# Fitting a nanobody to a winged helix-turn-helix domain

This site poses a mixed chemical problem: a binder must cover greasy side chains, satisfy the hydrogen bonds of an exposed strand, and accommodate charges nearby. The target is a winged helix-turn-helix domain-containing protein from Pseudonocardiaceae.

Target sequence: MTHTVRVHDRPVPLTRKEFELLTLLACHPGDVVGRRQILRQVWDDDDLTRSRTIDTHVNSLRRKLGSSDWVVTVRGVGFRLAEI

Starting nanobody: QVQLQESGGGLVQPGGSLRLSCAASGRAFSRYPASWFRQAPGKEREFVATATRTGALTFYADSVQGRFTVSRDNAKNTVYLQMNSLKPEDTAVYYCAIQIPISSEETRPYWGQGTQVTVSS

Structure prediction before any mutation:
């Protein structure tokens, strides 16, 4: 089952996990969401050794949204949705 | 302290259209995503659509994809839901919501009182 986001008016189908990750970031505008929080809220997991899953999904989001600018990496901390 | 008030619900035939509005009070509206949820009789409240703070990204449940469009006008503190090609399954009370973070892992939802949409032939 796919979920759809629109970038302005362009529909972009996402997997459930991609959608949940993007939605979480959008709920914290201007704030960095930490890797532990992302794992807990999207994957129901708090094991930071498994946080490479986040990077895989962020890379997929960047590709699907059409720009690497939408999801900003904050090294050593987490990720932020660009303020637009 | 955010107050939300929905309007625009009503009775409409299948295939018809309605536009819901949600007027917000307070400064928090333009800082956070605004969402629409709905609740049909005997069912749990379900997600319909969300617009990000600026409206540049919008999110939709699969059941409404392609038929509903969420938008917002931050100058008027208002979020809209344009509903096209309505089906009897869309019959529900529609709620607008703003979720405001109160800690790193917790948000406080602010709900409107709801507006009834009935799709019936």
């Amino acid at each position: 089952m796919t979920h759809t986001v629109r970038v302005h008016d362009r529909p972009v189908p996402l997997t459930r996990k991609e959608f949940e990750l993007l939605t979480l970031l959008a709920c914290h505008p201007g704030d960095v969401v930490g890797r532990r929080q992302i794992l807990r809220q999207v994957w129901d997991d708090d094991d930071l050794t498994r946080s490479r899953t986040i990077d895989t999904h962020v890379n997929s989001l960047r590709r699907k949204l059409g720009s690497s600018d939408w999801v900003v990496t904050v090294r050593g901390v987490g990720f932020r949705l660009a303020e637009i | 302290q955010v107050q939300l008030q929905e309007s625009g619900g009503g009775l409409v035939q299948p295939g018809g259209s309605l536009r819901l509005s949600c007027a917000a009070s307070g400064r928090a509206f333009s800082r956070y995503p605004a969402s629409w949820f709905r609740q049909a009789p005997g069912k749990e409240r379900e997600f319909v659509a969300t617009a990000t703070r600026t409206g540049a990204l919008t999110f939709y449940a699969d059941s409404v994809q392609g038929r509903f469009t969420v938008s917002r006008d931050n100058a008027k503190n208002t979020v809209y839901l344009q509903m096209n090609s309505l089906k009897p399954e869309d019959t529900a009370v529609y709620y607008c919501a703003i979720q405001i973070p109160i800690s790193s892992e917790e948000t406080r939802p602010y709900w409107g009182q709801g507006t009834q949409v009935t799709v019936s032939s």

Structures and binding outcomes all come from computation, with nothing measured. Numbering is sequential along each chain, not by an antibody scheme. Mutations are always in the nanobody, and each trial starts from the baseline, the best design so far.

## Trial 1

In CDR2, Ala56 and Thr58 pair their backbones with target His8 and Arg6, while Leu57 nestles against target Val5, Val7, Trp70 and Leu81. Assume Ala56→Trp/Leu57→Arg/Thr58→Leu is introduced. Is binding predicted to drop?

Yes, it is. No reliable pose emerges, possibly because arginine brings charge into a greasy patch.

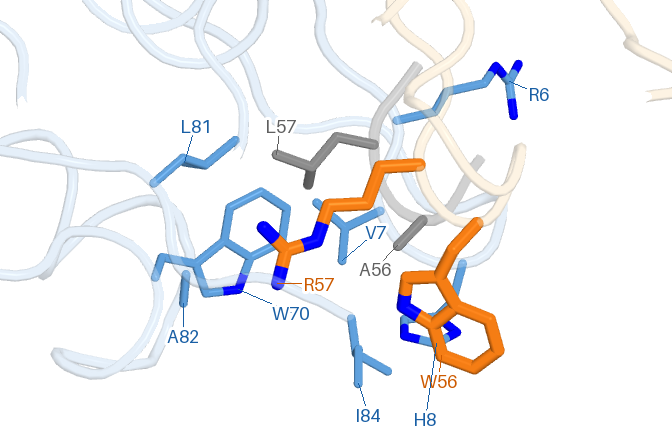
Leu57→Arg/Ala56→Trp near target Val7, His8 and Trp70, with old side chains gray, new ones orange and target residues blue. In every panel, a dashed line is a polar contact in that particular model; only those that persist from model to model count as bonds in the text.

## Trial 2

Ala56 also touches target Ile84, beside Leu57's hydrophobic contacts. Compared with the baseline, does Ala56→Leu/Leu57→Asp improve predicted binding?

No, it declines, and the pose is uncertain. Burying a carboxylate is probably costly, though Leu56 may contribute.

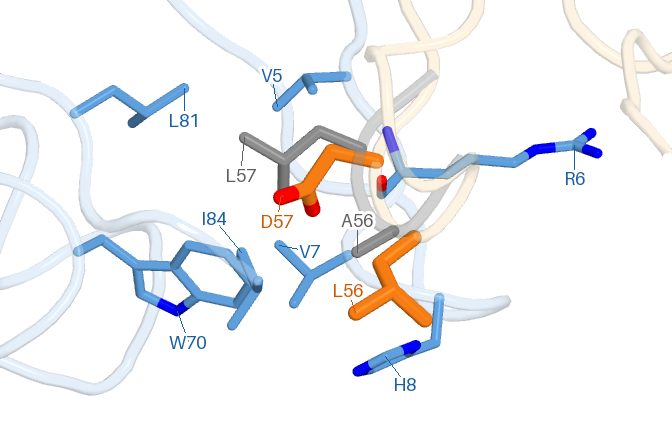
Leu57→Asp/Ala56→Leu, overlaid on the earlier pose, near target Val5, Val7 and Trp70.

## Trial 3

Arg31 in CDR1 grazes target Pro29, and the backbone of Ser104 in CDR3 hydrogen-bonds to target Gln37. True or false: Arg31→Lys/Ser104→Asn is predicted to outperform the baseline.

True, and it becomes the baseline. Both contacts persist, while framework Phe47 leaves target Phe19. These contacts do not explain the gain.

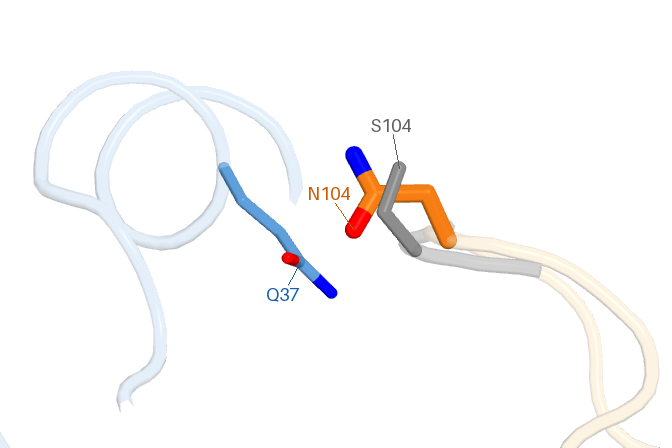
Ser104→Asn beside target Gln37.

## Trial 4

Arg53 touches target Pro29 and hydrogen-bonds to target Glu83. Leu57's patch now includes target Leu22, and Thr58 pairs with the strand. Should we expect Arg53→Ser/Leu57→Phe/Thr58→Trp to leave binding intact, or change it?

Predicted binding changes greatly for the worse, with no trustworthy pose. Two bulky rings may crowd the strand, while serine lacks arginine's reach.

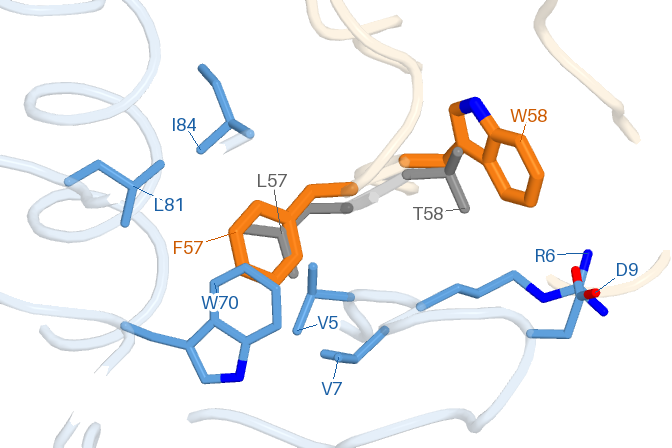
Leu57→Phe/Thr58→Trp near target Val5, Arg6 and Trp70.

## Trial 5

Phe59 in CDR2 lies against target Val5, Phe19, Leu22 and Ala26, and Arg53 reaches target Pro29 and Glu83. Assume Arg53→Gln/Phe59→Ser is introduced. Is binding predicted to drop?

Yes, sharply, and the model cannot place the binder reliably. Serine probably leaves the nonpolar surface uncovered, and glutamine removes a charge near target Glu83.

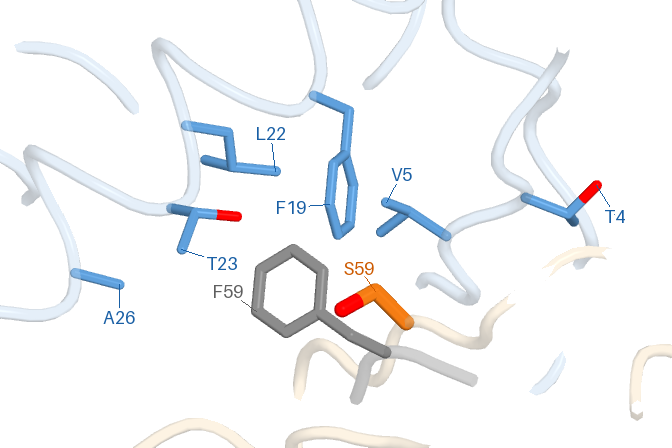
Phe59→Ser facing target Val5, Phe19 and Leu22.

## Trial 6

Lys31 brushes target Pro29. Glu105 in CDR3 touches target Gln37 and Gln41 and forms a salt bridge with target Arg40. Does Lys31→Leu/Glu105→Tyr improve on the baseline's predicted binding?

No, it declines, leaving the pose in doubt. Tyrosine cannot supply the salt bridge, a plausible cause.

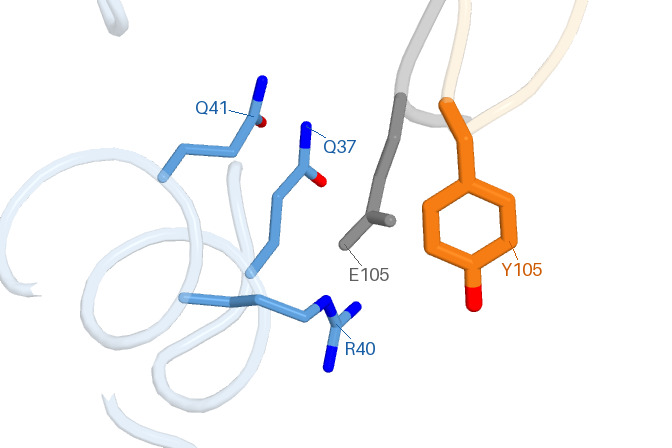
Glu105→Tyr, overlaid on the earlier pose, near target Gln37, Arg40 and Gln41.

## Trial 7

Thr54 contacts target Glu83, Ala56 meets target His8 and Trp70, and Leu57 fills its patch. True or false: Thr54→His/Ala56→His/Leu57→Ile is predicted to outperform the baseline.

False: it falls far behind, without a dependable pose. The histidines may crowd the loop, or isoleucine's branching may fit poorly.

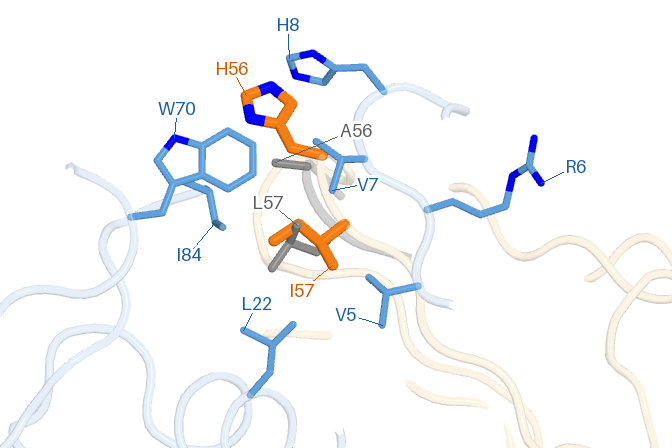
Leu57→Ile/Ala56→His near target Val7, His8 and Trp70.

## Trial 8

Phe59 covers the surface around target Phe19, while Pro101 in CDR3 skims target Cys27 and His28. Should we expect Phe59→Leu/Pro101→Asn to preserve binding, or change it?

The prediction changes for the worse. Asn101 hydrogen-bonds to target His28, and other contacts form, but Leu59 misses target Ala26 and Leu57 loses target Leu22. Poorer hydrophobic filling may outweigh the additions.

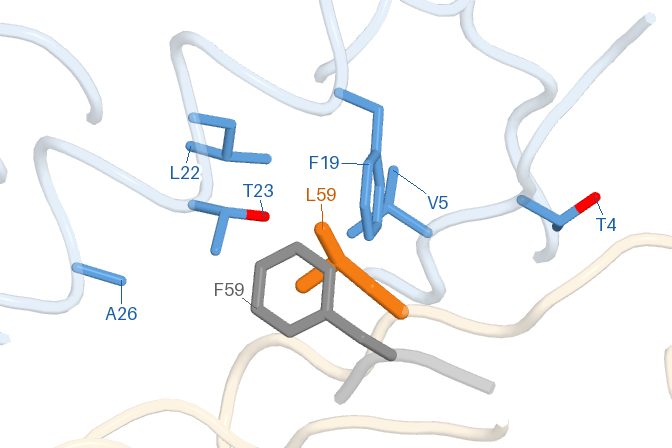
Phe59→Leu facing target Phe19, Leu22 and Ala26.

## Trial 9

Thr52 in CDR2 lightly touches target Ala26 and Glu83, and Thr58 pairs with target Arg6. Assume Thr52→Arg/Thr58→Ser is introduced. Is binding predicted to drop?

Yes, steeply, with no credible pose. Arginine may lack room, and serine generally favors strand geometry less than threonine does.

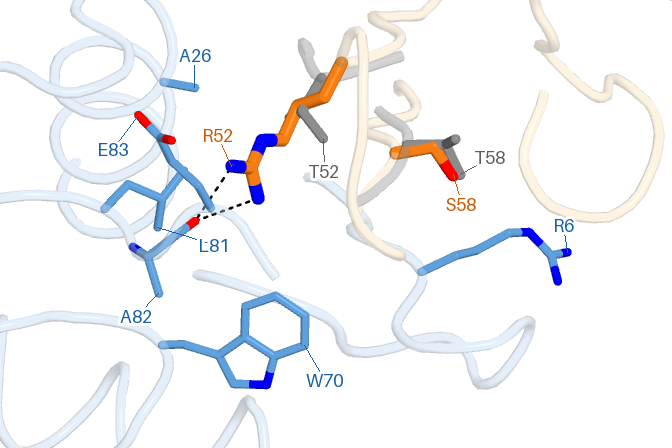
Thr52→Arg/Thr58→Ser near target Arg6, Ala26 and Glu83.

## Trial 10

Pro101 sits lightly against target Cys27 and His28, and Glu105 pairs with target Arg40. Compared with the baseline, does Pro101→Trp/Glu105→Trp improve predicted binding?

No, it declines greatly, and the pose is unresolved. Large rings likely suit this polar edge poorly, particularly at the expense of a salt bridge.

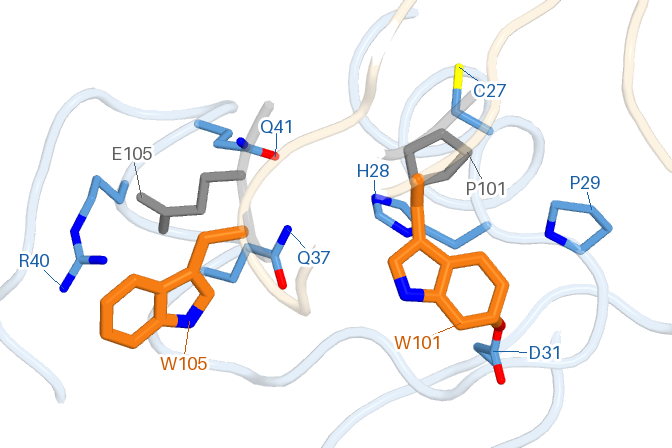
Glu105→Trp/Pro101→Trp near target His28, Gln37 and Arg40.

## Trial 11

Lys31 grazes target Pro29, Asn104's backbone bonds to target Gln37, and Pro109 in CDR3 has no steady contact. True or false: Lys31→Arg/Asn104→Glu/Pro109→Tyr is predicted to outperform the baseline.

True, and all three mutations carry forward. Glu104 touches target Gln37, forms a salt bridge with target Arg40 and hydrogen-bonds through its backbone to target Gln41. Arg31 still only grazes, and Tyr109 makes no lasting contact. The added acid is a plausible explanation, though it is not tested alone.

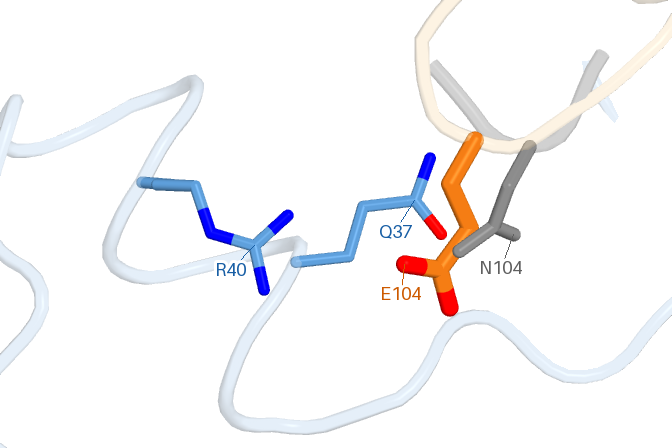
Asn104→Glu beside target Gln37 and Arg40.

## Trial 12

In CDR1, Arg31 skims target Pro29, and Pro33 rests on target Cys27 and Pro29. Phe59's patch now includes target Thr23. Should we expect Arg31→Leu/Pro33→Val/Phe59→Asn to leave binding intact, or change it?

The prediction changes much for the worse, with no reliable pose. A small polar amide probably cannot replace the ring's packing.

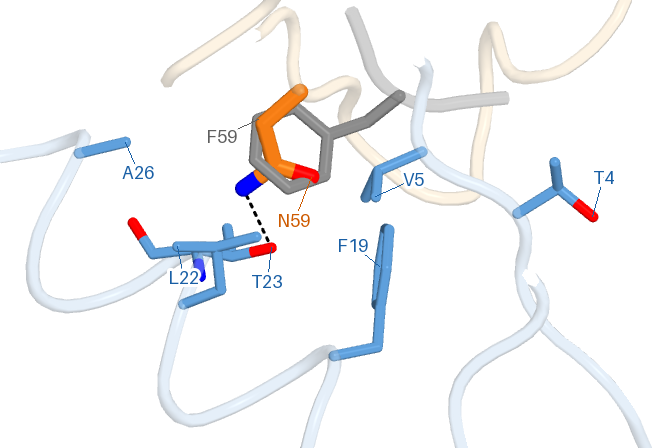
Phe59→Asn facing target Val5, Phe19 and Thr23.

## Trial 13

Arg31 remains near target Pro29, Leu57 occupies its patch, and Thr58 pairs with target Arg6. Assume Arg31→Lys/Leu57→Phe/Thr58→Phe is introduced. Is binding predicted to drop?

Yes, it is. The new residues keep their predecessors' contacts, and some form elsewhere, but Ala56 loses target His8 and Trp70, and Pro33 loses target Pro29. The added bulk may pry part of the strand pairing apart.

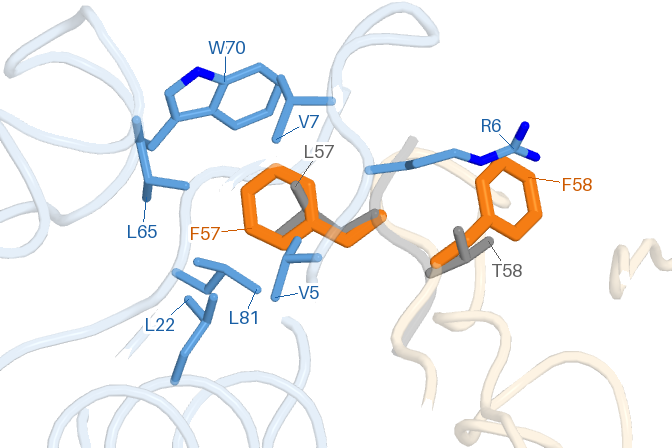
Leu57→Phe/Thr58→Phe near target Arg6, Val7 and Trp70.

## Trial 14

Leu57 and Phe59 cover adjoining surfaces, sharing target Val5 and Leu22. Does Leu57→Ile/Phe59→Pro improve on the baseline's predicted binding?

No, it declines sharply, and no convincing pose appears. Proline removes both the aromatic ring and a backbone NH, likely disturbing packing and strand shape.

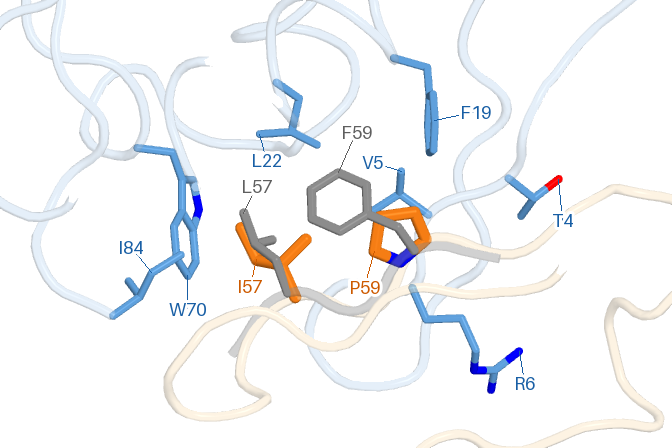
Leu57→Ile/Phe59→Pro near target Val5, Phe19 and Trp70.

## Trial 15

Pro33 touches target Cys27 and Pro29, Ala56 meets target His8 and Trp70, and Phe59 covers target Phe19. True or false: Pro33→Val/Ala56→Trp/Phe59→Tyr is predicted to outperform the baseline.

False: it does far worse, with an uncertain pose. Trp56 may be too large, or tyrosine's hydroxyl may lack a partner.

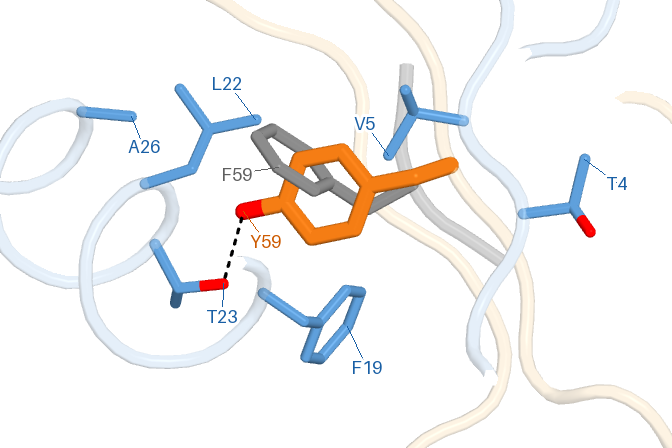
Phe59→Tyr facing target Phe19, Leu22 and Thr23.

## Trial 16

Pro33 lies on target Cys27 and Pro29, and Phe59 on target Val5, Phe19, Leu22, Thr23 and Ala26. Should we expect Pro33→Leu/Phe59→Trp to preserve binding, or change it?

Predicted binding changes greatly for the better, and both mutations are kept. Trp59 packs against target Val5, Phe19 and Thr23, while Leu33 covers target Ala26 and Cys27. Arg31 gains a salt bridge with target Asp31 and a hydrogen bond to target Pro29's backbone, and framework Asp62 bonds to target Thr2's backbone. The larger side chains may fill the surface better together, but neither can be credited alone.

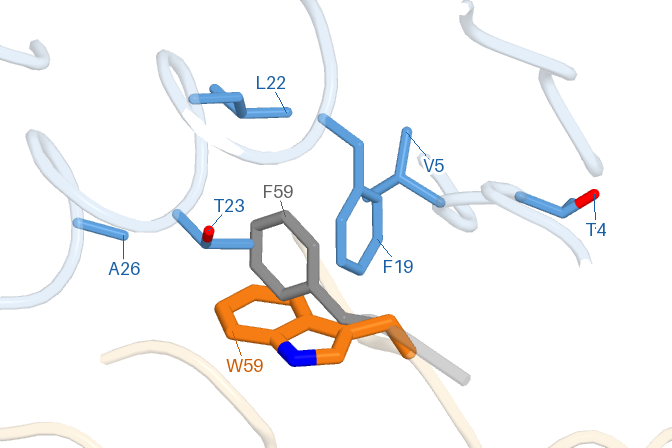
Phe59→Trp facing target Val5, Phe19 and Thr23.

## What this target wants

The best design comes from trial 16. It carries Pro33→Leu/Phe59→Trp/Ser104→Glu/Pro109→Tyr relative to the start, and is predicted to bind far better, with a confidently modelled interface.

Final nanobody: QVQLQESGGGLVQPGGSLRLSCAASGRAFSRYLASWFRQAPGKEREFVATATRTGALTWYADSVQGRFTVSRDNAKNTVYLQMNSLKPEDTAVYYCAIQIPISEEETRYYWGQGTQVTVSS

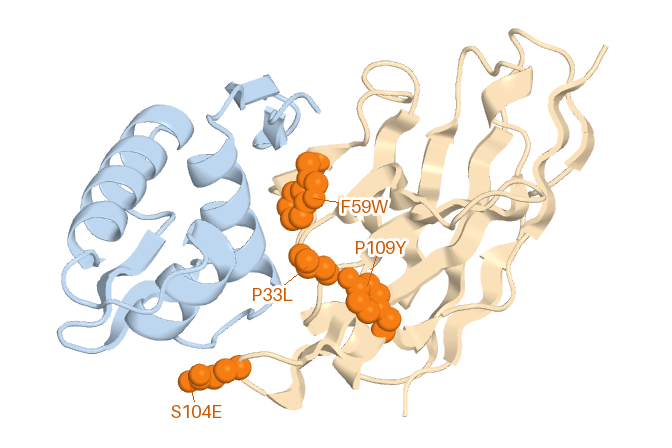
The final complex, with target pale blue, binder pale orange and side chains that differ from the start as orange spheres.

Every trial combines mutations, so preferences at single positions are inferences. The predictions favor a CDR2 whose backbone pairs with target Arg6 and His8, with small Ala56 and Thr58 flanking Leu57 in the patch around target Val7 and Trp70. They favor a large hydrophobic ring at binder position 59, best of all tryptophan accompanied by Leu33.

Around this core, they favor complementary charges: Glu104 and Glu105 facing target Arg40, Arg53 facing target Glu83, and Arg31 facing target Asp31. They disfavor designs that replace Leu57, add bulk at 56 or 58, put small or polar residues at 59, or trade Glu105 for an aromatic ring.